Interviewer: The target is gluconate 2-dehydrogenase subunit 3 from Alteromonadaceae: MYRYLLSCLLFISTLTIAQTDAPADQVVTVAGKSFLKSNFEQPAKKDEQDEENNQLRQDIFYFSQVNAFVLRTLVEDYAEHNQITPKPEHVEGFKQAYASAGLSEEKLASLANFNALRFATDKHMYEQLGGRVVFDQGHPKMPIEAYSKLLMTYKQSGRLVFHEQKYESLFWKSLERPDALEIPPQDVKYDSPWWMSVAR

The starting binder is a nanobody, numbered sequentially along its chain: EVQLVESGGGLVQPGGSLRLSCAASGFSLHLFPMHWVRQAPGKGLEWIGRISIFGITDYAPSLKSLVTISRDNSKNTLYLQMNSLRAEDTATYYCVRGKLTGFDPDPRHWGQGTTVTVSS

Co-folded model of the target and the binder:
């Protein structure tokens, strides 16, 4: 027992040379922007007498928020550096397709702008970096290998830093997607976002 | 207000079949990926499967021969058909509205759950 704990501590200390001290509340930093422990939103409790289930929902939701922050911030940073902006027709098409989704106008506009930006950004990333493209719900032509390559570059240059190892381990595992439906290279086309055909 | 209400749970014999329903209100079900998830007593959450906005289904490998997810957009209702039920399928079953995008920190909307007990 004690010997294994010491081995873990020694391993961790040999890996920290490149890390800087972060404020105690930082979880992850991407391109100079940080997600803080105080930024976590809490899930609604479903049953106050079922604490195990509530804790599990909290853990899943916390991890989801960290992943979302990393991936959204990557998209925004990459888009900024490559002068990528969303096409207005894609933004308006999304608002029309999702008019009955039960979203406020503010939330709908925010999602429309981000999804249109992500589509244009995905196209550029795939053209530059290539690799596997997978089908995912809500991200139907995800150039997942291009994302992984770019995120590794950010990590190696110090522009992606996880301040809590559990989230880093889960994050990289979430990008493996070994059972994801792959889109064959000849079928990978970024002509139009998927929501533009829903309006038909 | 977004709501998901599961129904169709109850006591069932081993080897039996059961269809669970999830009635959605406050949004159009076809605009979101939808999931079924279960939690057996004392165990963690287990993902059963999902249906995409395009109607494409995907299941956990251990369950894909035993379950079918479908939806009826005119009734705004999601279904889980389960066959060849065993004691290990005893759990609370939840329908979950998936994320609108893969990167949103959307707090997934969960139903209250319906309990299935497989017992002789």
């Amino acid at each position: 027992m004690y010997r294994y704990l010491l081995s873990c501590l020694l391993f961790i200390s040999t890996l920290t040379i490149a890390q800087t001290d972060a404020p105690a509340d930082q979880v992850v930093t991407v391109a100079g922007k940080s997600f803080l422990k105080s930024n976590f939103e809490q899930p609604a409790k479903k049953d106050e007498q079922d604490e195990e289930n509530n804790q599990l929902r909290q853990d899943i939701f916390y991890f989801s928020q960290v992943n979302a922050f990393v991936l959204r911030t990557l998209v925004e940073d990459y888009a900024e550096h490559n002068q990528i902006t969303p096409k207005p027709e894609h933004v308006e098409g999304f608002k029309q397709a999702y008019a009955s989704a039960g979203l406020s106008e503010e939330k709908l506009a925010s999602l429309a702008n981000f999804n249109a930006l992500r589509f244009a950004t995905d196209k550029h990333m795939y053209e530059q970096l290539g690799g596997r493209v997978v089908f995912d719900q809500g991200h139907p032509k995800m150039p997942i290998e291009a994302y992984s390559k770019l995120l590794m570059t950010y990590k190696q240059s110090g522009r992606l830093v996880f301040h809590e190892q559990k989230y880093e381990s889960l994050f990289w595992k979430s990008l493996e997607r070994p059972d994801a439906l792959e889109i064959p290279p000849q079928d990978v086309k970024y002509d139009s976002p998927w929501w533009m055909s829903v309006a038909r | 207000e977004v709501q998901l209400v599961e129904s169709g749970g109850g006591l069932v014999q081993p080897g039996g079949s059961l269809r669970l329903s999830c009635a959605a209100s406050g949004f159009s079900l076809h605009l979101f990926p939808m999931h079924w998830v279960r939690q057996a007593p004392g165990k963690g959450l287990e993902w059963i499967g999902r249906i995409s906005i395009f109607g494409i289904t995907d299941y956990a490998p251990s369950l894909k021969s035993l379950v079918t997810i479908s939806r009826d957009n005119s009734k705004n209702t999601l279904y889980l058909q389960m066959n060849s039920l065993r004691a290990e399928d005893t759990a609370t079953y939840y329908c979950v509205r998936g994320k609108l995008t893969g990167f949103d920190p959307d707090p997934r909307h969960w139903g209250q759950g319906t309990t299935v007990t497989v017992s002789s």

Designer: None of these binders has been made or tested; all structures and binding effects are predictions.

Interviewer: Will the target be bound less tightly after D104V, in CDR3?

Designer: Yes, less tightly, by prediction. The binder's Asp104 rests against target Leu111, while the valine variant cannot be placed reliably. Losing the charge or adding a branched side chain may be responsible.

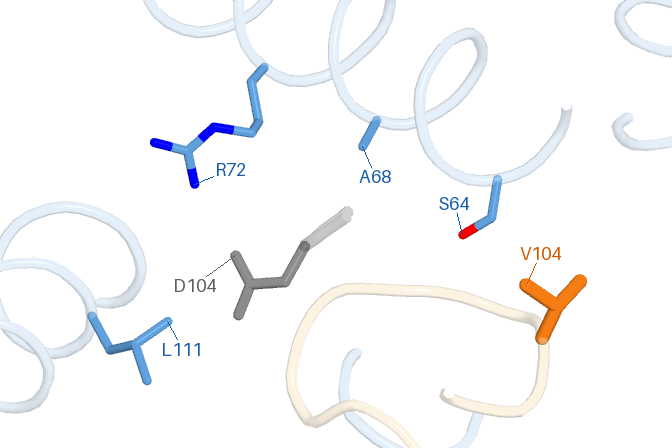
D104V overlaid on the parent pose near target Ala68, Arg72 and Leu111, with the old side chain gray, the new orange and target residues blue. These views use one predicted model apiece and draw its polar contacts as dashes; the discussion ignores those that don't recur across predictions.

Interviewer: True or false: D104G strengthens binding.

Designer: False; predicted binding gets far weaker, again without a dependable pose. Glycine leaves no side chain to meet target Leu111 and probably loosens the loop. The binder keeps Asp104.

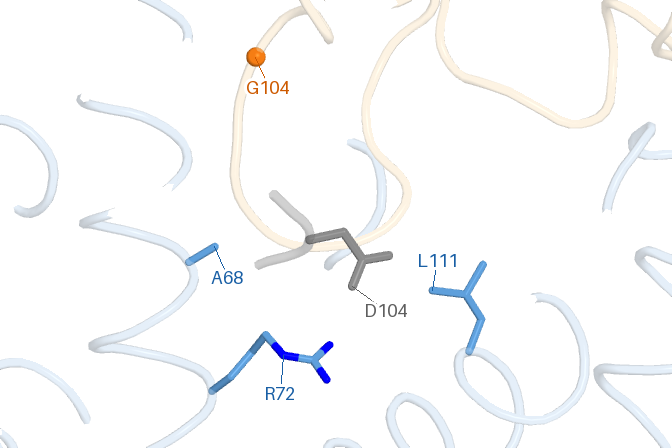
D104G overlaid on the parent pose, with target Ala68, Arg72 and Leu111.

Interviewer: Could P107E, also in CDR3, give a tighter hold?

Designer: Yes, a far tighter hold is predicted, and the mutation enters the parent sequence. Both side chains lie against target Phe61, but binder Asp106 gains a backbone hydrogen bond to target Ser64. Removing proline may let the loop settle better, outweighing lost contacts with target Phe94 and Tyr98.

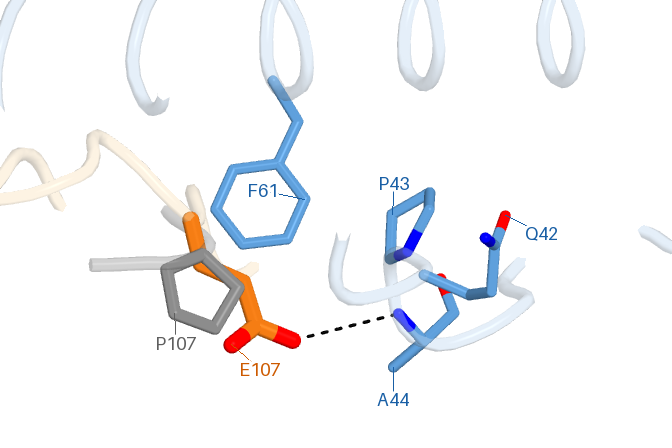
P107E with target Gln42, Pro43, Ala44 and Phe61.

Interviewer: Is the R108P version a better binder than that parent sequence?

Designer: Yes, it is predicted to be better, and it carries forward. Neither CDR3 residue steadily touches the target, so proline may act by shaping the loop. Binder Leu31, Ile56 and Arg97 gain contacts with target Tyr98, Phe135 and Ala101 respectively, while binder Thr101 leaves target Phe94 and Asn115.

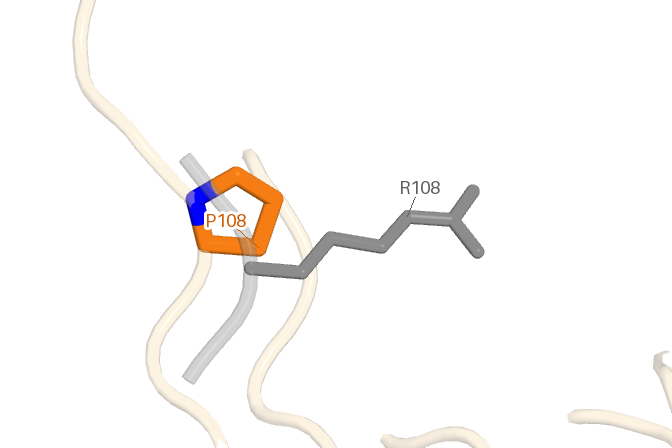
R108P, with no target residue close enough to draw.

Interviewer: Tell me whether K99P, in CDR3, leaves binding better or worse.

Designer: Better, as modelled, so it joins the parent sequence. Lysine only grazes target Ser64, and proline has no steady partner. Elsewhere, binder Asp104 gains a salt bridge to target Arg72, and binder Trp110 meets target Ile60. A stiffer loop may position both.

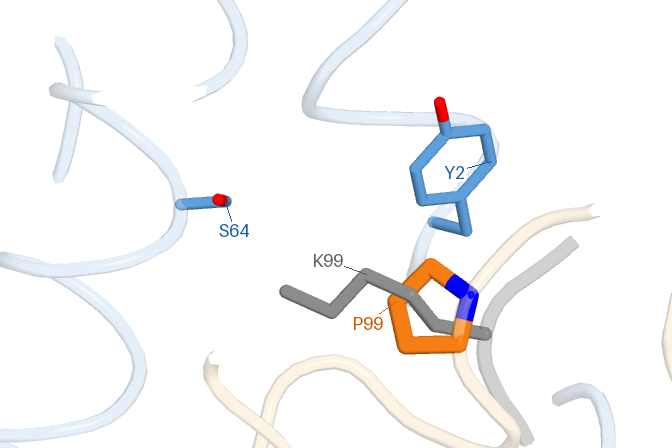
K99P with target Tyr2 and Ser64.

Interviewer: Will the target be bound less tightly after H30R, in CDR1?

Designer: No, about equally tightly in the prediction. Neither residue engages the target steadily. Binder Gln39 reaches target Asn53 while the salt bridge to target Arg72 disappears. The parent sequence keeps histidine.

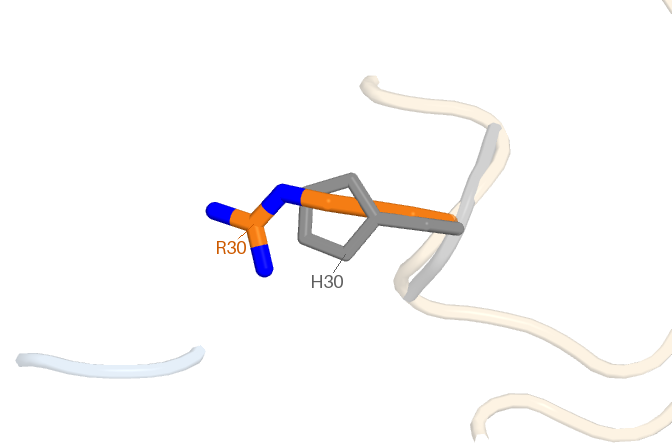
H30R, with no target residue close enough to draw.

Interviewer: True or false: P108G strengthens binding.

Designer: False; computed binding gets weaker. In the parent sequence, Pro108 just brushes target Phe61. Glycine has no steady contact, and amid other shifts, binder Trp110 leaves target Ile60. Since proline also outranks arginine here, its rigidity is probably what helps.

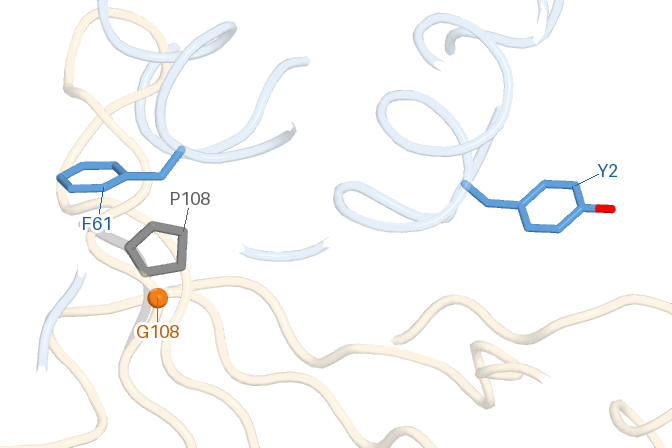
P108G with target Tyr2 and Phe61.

Interviewer: Could F54Y, in CDR2, tighten the hold?

Designer: No, a looser hold is expected. Either ring sits against target Phe135, Pro140 and Trp194, so those contacts do not explain the drop. The hydroxyl may suit this nonpolar patch poorly, and binder Trp110 also loses target Ile60.

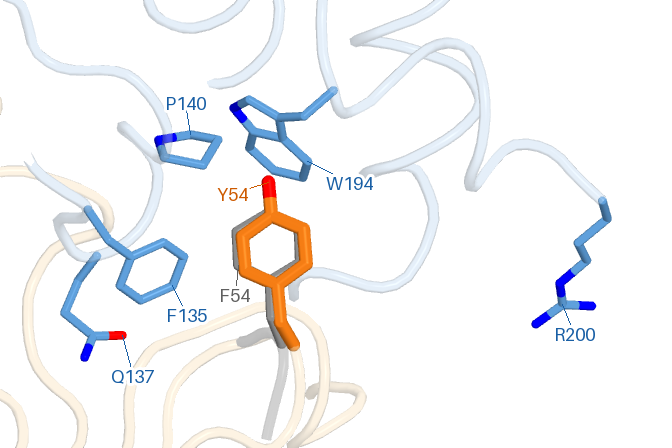
F54Y with target Phe135, Pro140 and Trp194.

Interviewer: Is the P99W version a better binder than the parent sequence?

Designer: No, it is predicted to be poorer. Tryptophan reaches target Ser64, where proline has no steady contact, but the whole binder shifts, giving up packing against target Leu56, Arg72 and Ser100. The bulky ring seems to cost more than it adds.

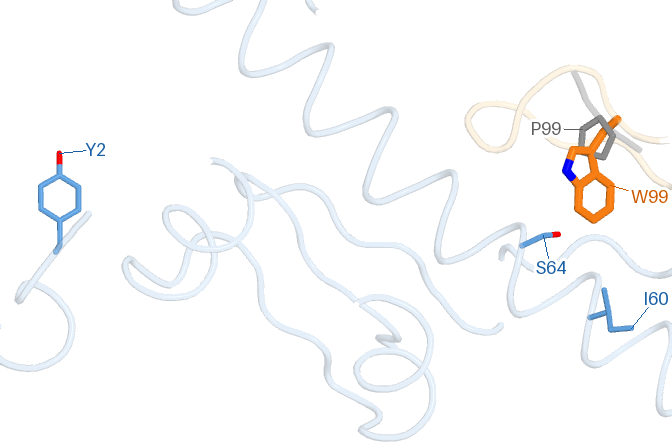
P99W with target Tyr2, Ile60 and Ser64.

Interviewer: Tell me whether T101N, in CDR3, makes binding better or worse.

Designer: Neither; predicted binding looks about equal. Asparagine keeps threonine's contact with target Gly138 and adds hydrogen bonds to that residue's backbone and to target Asn115. Losing binder Asp104's salt bridge may offset them. This round leaves the parent sequence unchanged.

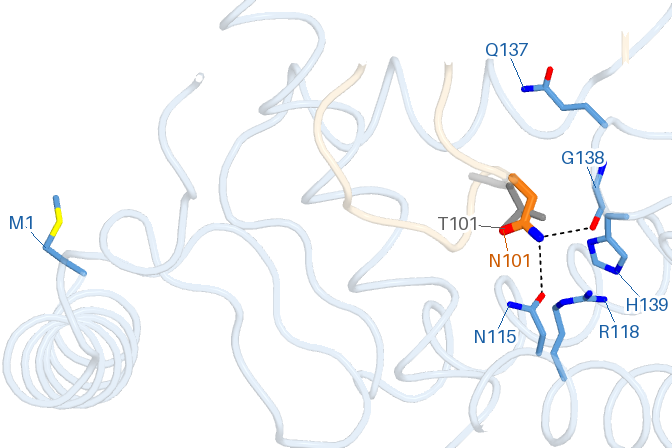
T101N with target Asn115, Arg118 and Gly138.

Interviewer: Will the target be bound less tightly after F54T?

Designer: Yes, less tightly, as computed. Threonine still touches target Phe135 but loses Pro140 and Trp194, and CDR3 contacts shift too. Together with the tyrosine round, this suggests the patch prefers a large, wholly nonpolar side chain.

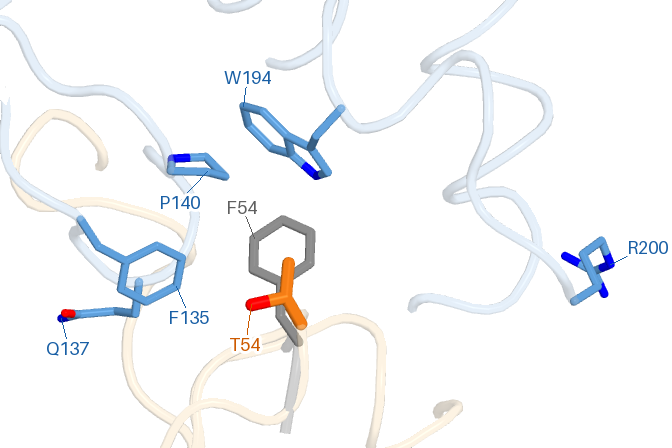
F54T with target Phe135, Pro140 and Trp194.

Interviewer: True or false: D58G, in CDR2, strengthens binding.

Designer: False; predicted binding is essentially unchanged. Neither residue has a lasting target contact, which probably explains why the charge matters little. Aspartate stays.

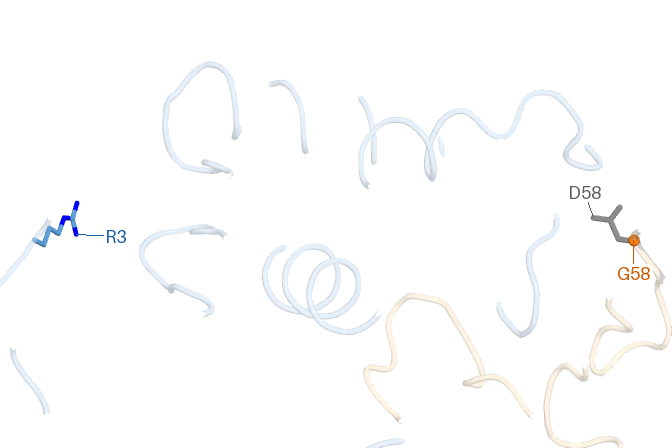
D58G with target Arg3.

Interviewer: Could D106E, in CDR3, give a tighter hold?

Designer: No, the modelled hold stays similar. Both acids form a salt bridge with target Lys107, so the extra length apparently adds nothing. The parent sequence retains aspartate.

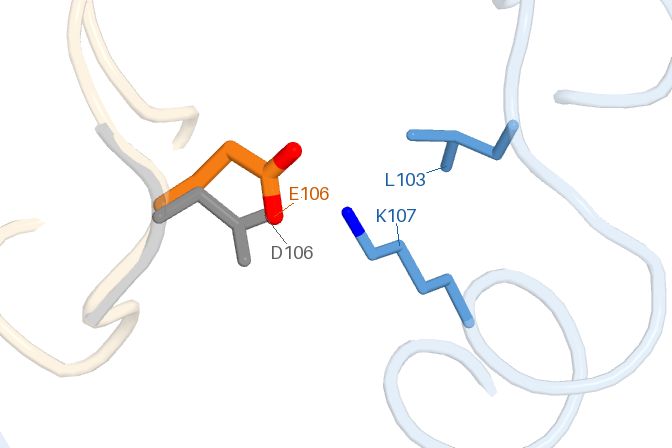
D106E with target Leu103 and Lys107.

Interviewer: Does H35V, in CDR1, make a better binder than the parent sequence?

Designer: No, they are predicted to be on par. Neither the polar ring nor the smaller, nonpolar valine steadily meets the target, and histidine remains.

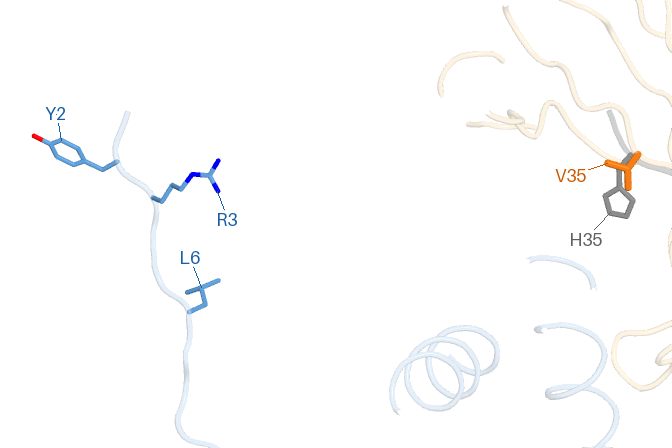
H35V with target Tyr2, Arg3 and Leu6.

Interviewer: Tell me whether G102M, in CDR3, leaves binding better or worse.

Designer: Neither; computed binding is about equal. Glycine's backbone hydrogen bond to target Asn67 gives way to methionine nestling against target Leu71 and Met142. It looks like an even trade, and glycine stays.

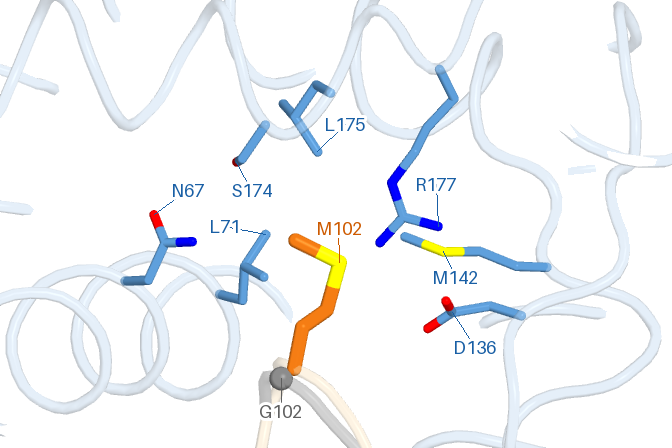
G102M with target Asn67, Leu71 and Met142.

Interviewer: Which design ranks best overall?

Designer: The one carrying K99P, P107E and R108P, predicted to bind far better than the start: EVQLVESGGGLVQPGGSLRLSCAASGFSLHLFPMHWVRQAPGKGLEWIGRISIFGITDYAPSLKSLVTISRDNSKNTLYLQMNSLRAEDTATYYCVRGPLTGFDPDEPHWGQGTTVTVSS

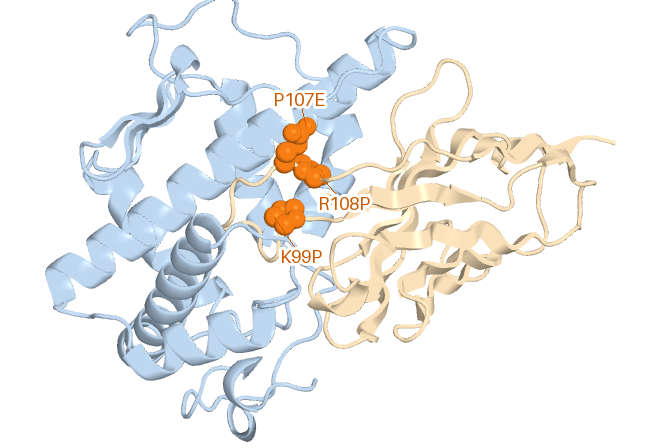
The final complex, with the target pale blue, the binder pale orange and side chains that differ from the start as orange spheres.

Interviewer: What does this target want from a binder?

Designer: The predictions favor a CDR3 combining nonpolar anchors with acidic residues. Binder Phe103 sits among target residues including Leu71, Val75, Phe114 and Tyr147, and binder Leu100 meets target Phe94 and Tyr98, though no round varies either anchor. Binder Asp104 pairs with target Arg72, and either acid at binder position 106 pairs with target Lys107. In the best design, binder Glu107 lies against target Pro43 and Phe61 and hydrogen-bonds to the backbone of target Ala44.

They also favor prolines at binder positions 99 and 108, probably for loop shape, and phenylalanine at 54 against target Phe135, Pro140 and Trp194. In CDR1, Ser28 and Leu31 hold the target stretch around Ser100.

They disfavor valine and especially glycine at binder position 104, proline at 107, glycine at 108, tryptophan at 99, and tyrosine or threonine at 54. An added contact alone does not promise better predicted binding, because others can be lost along the way.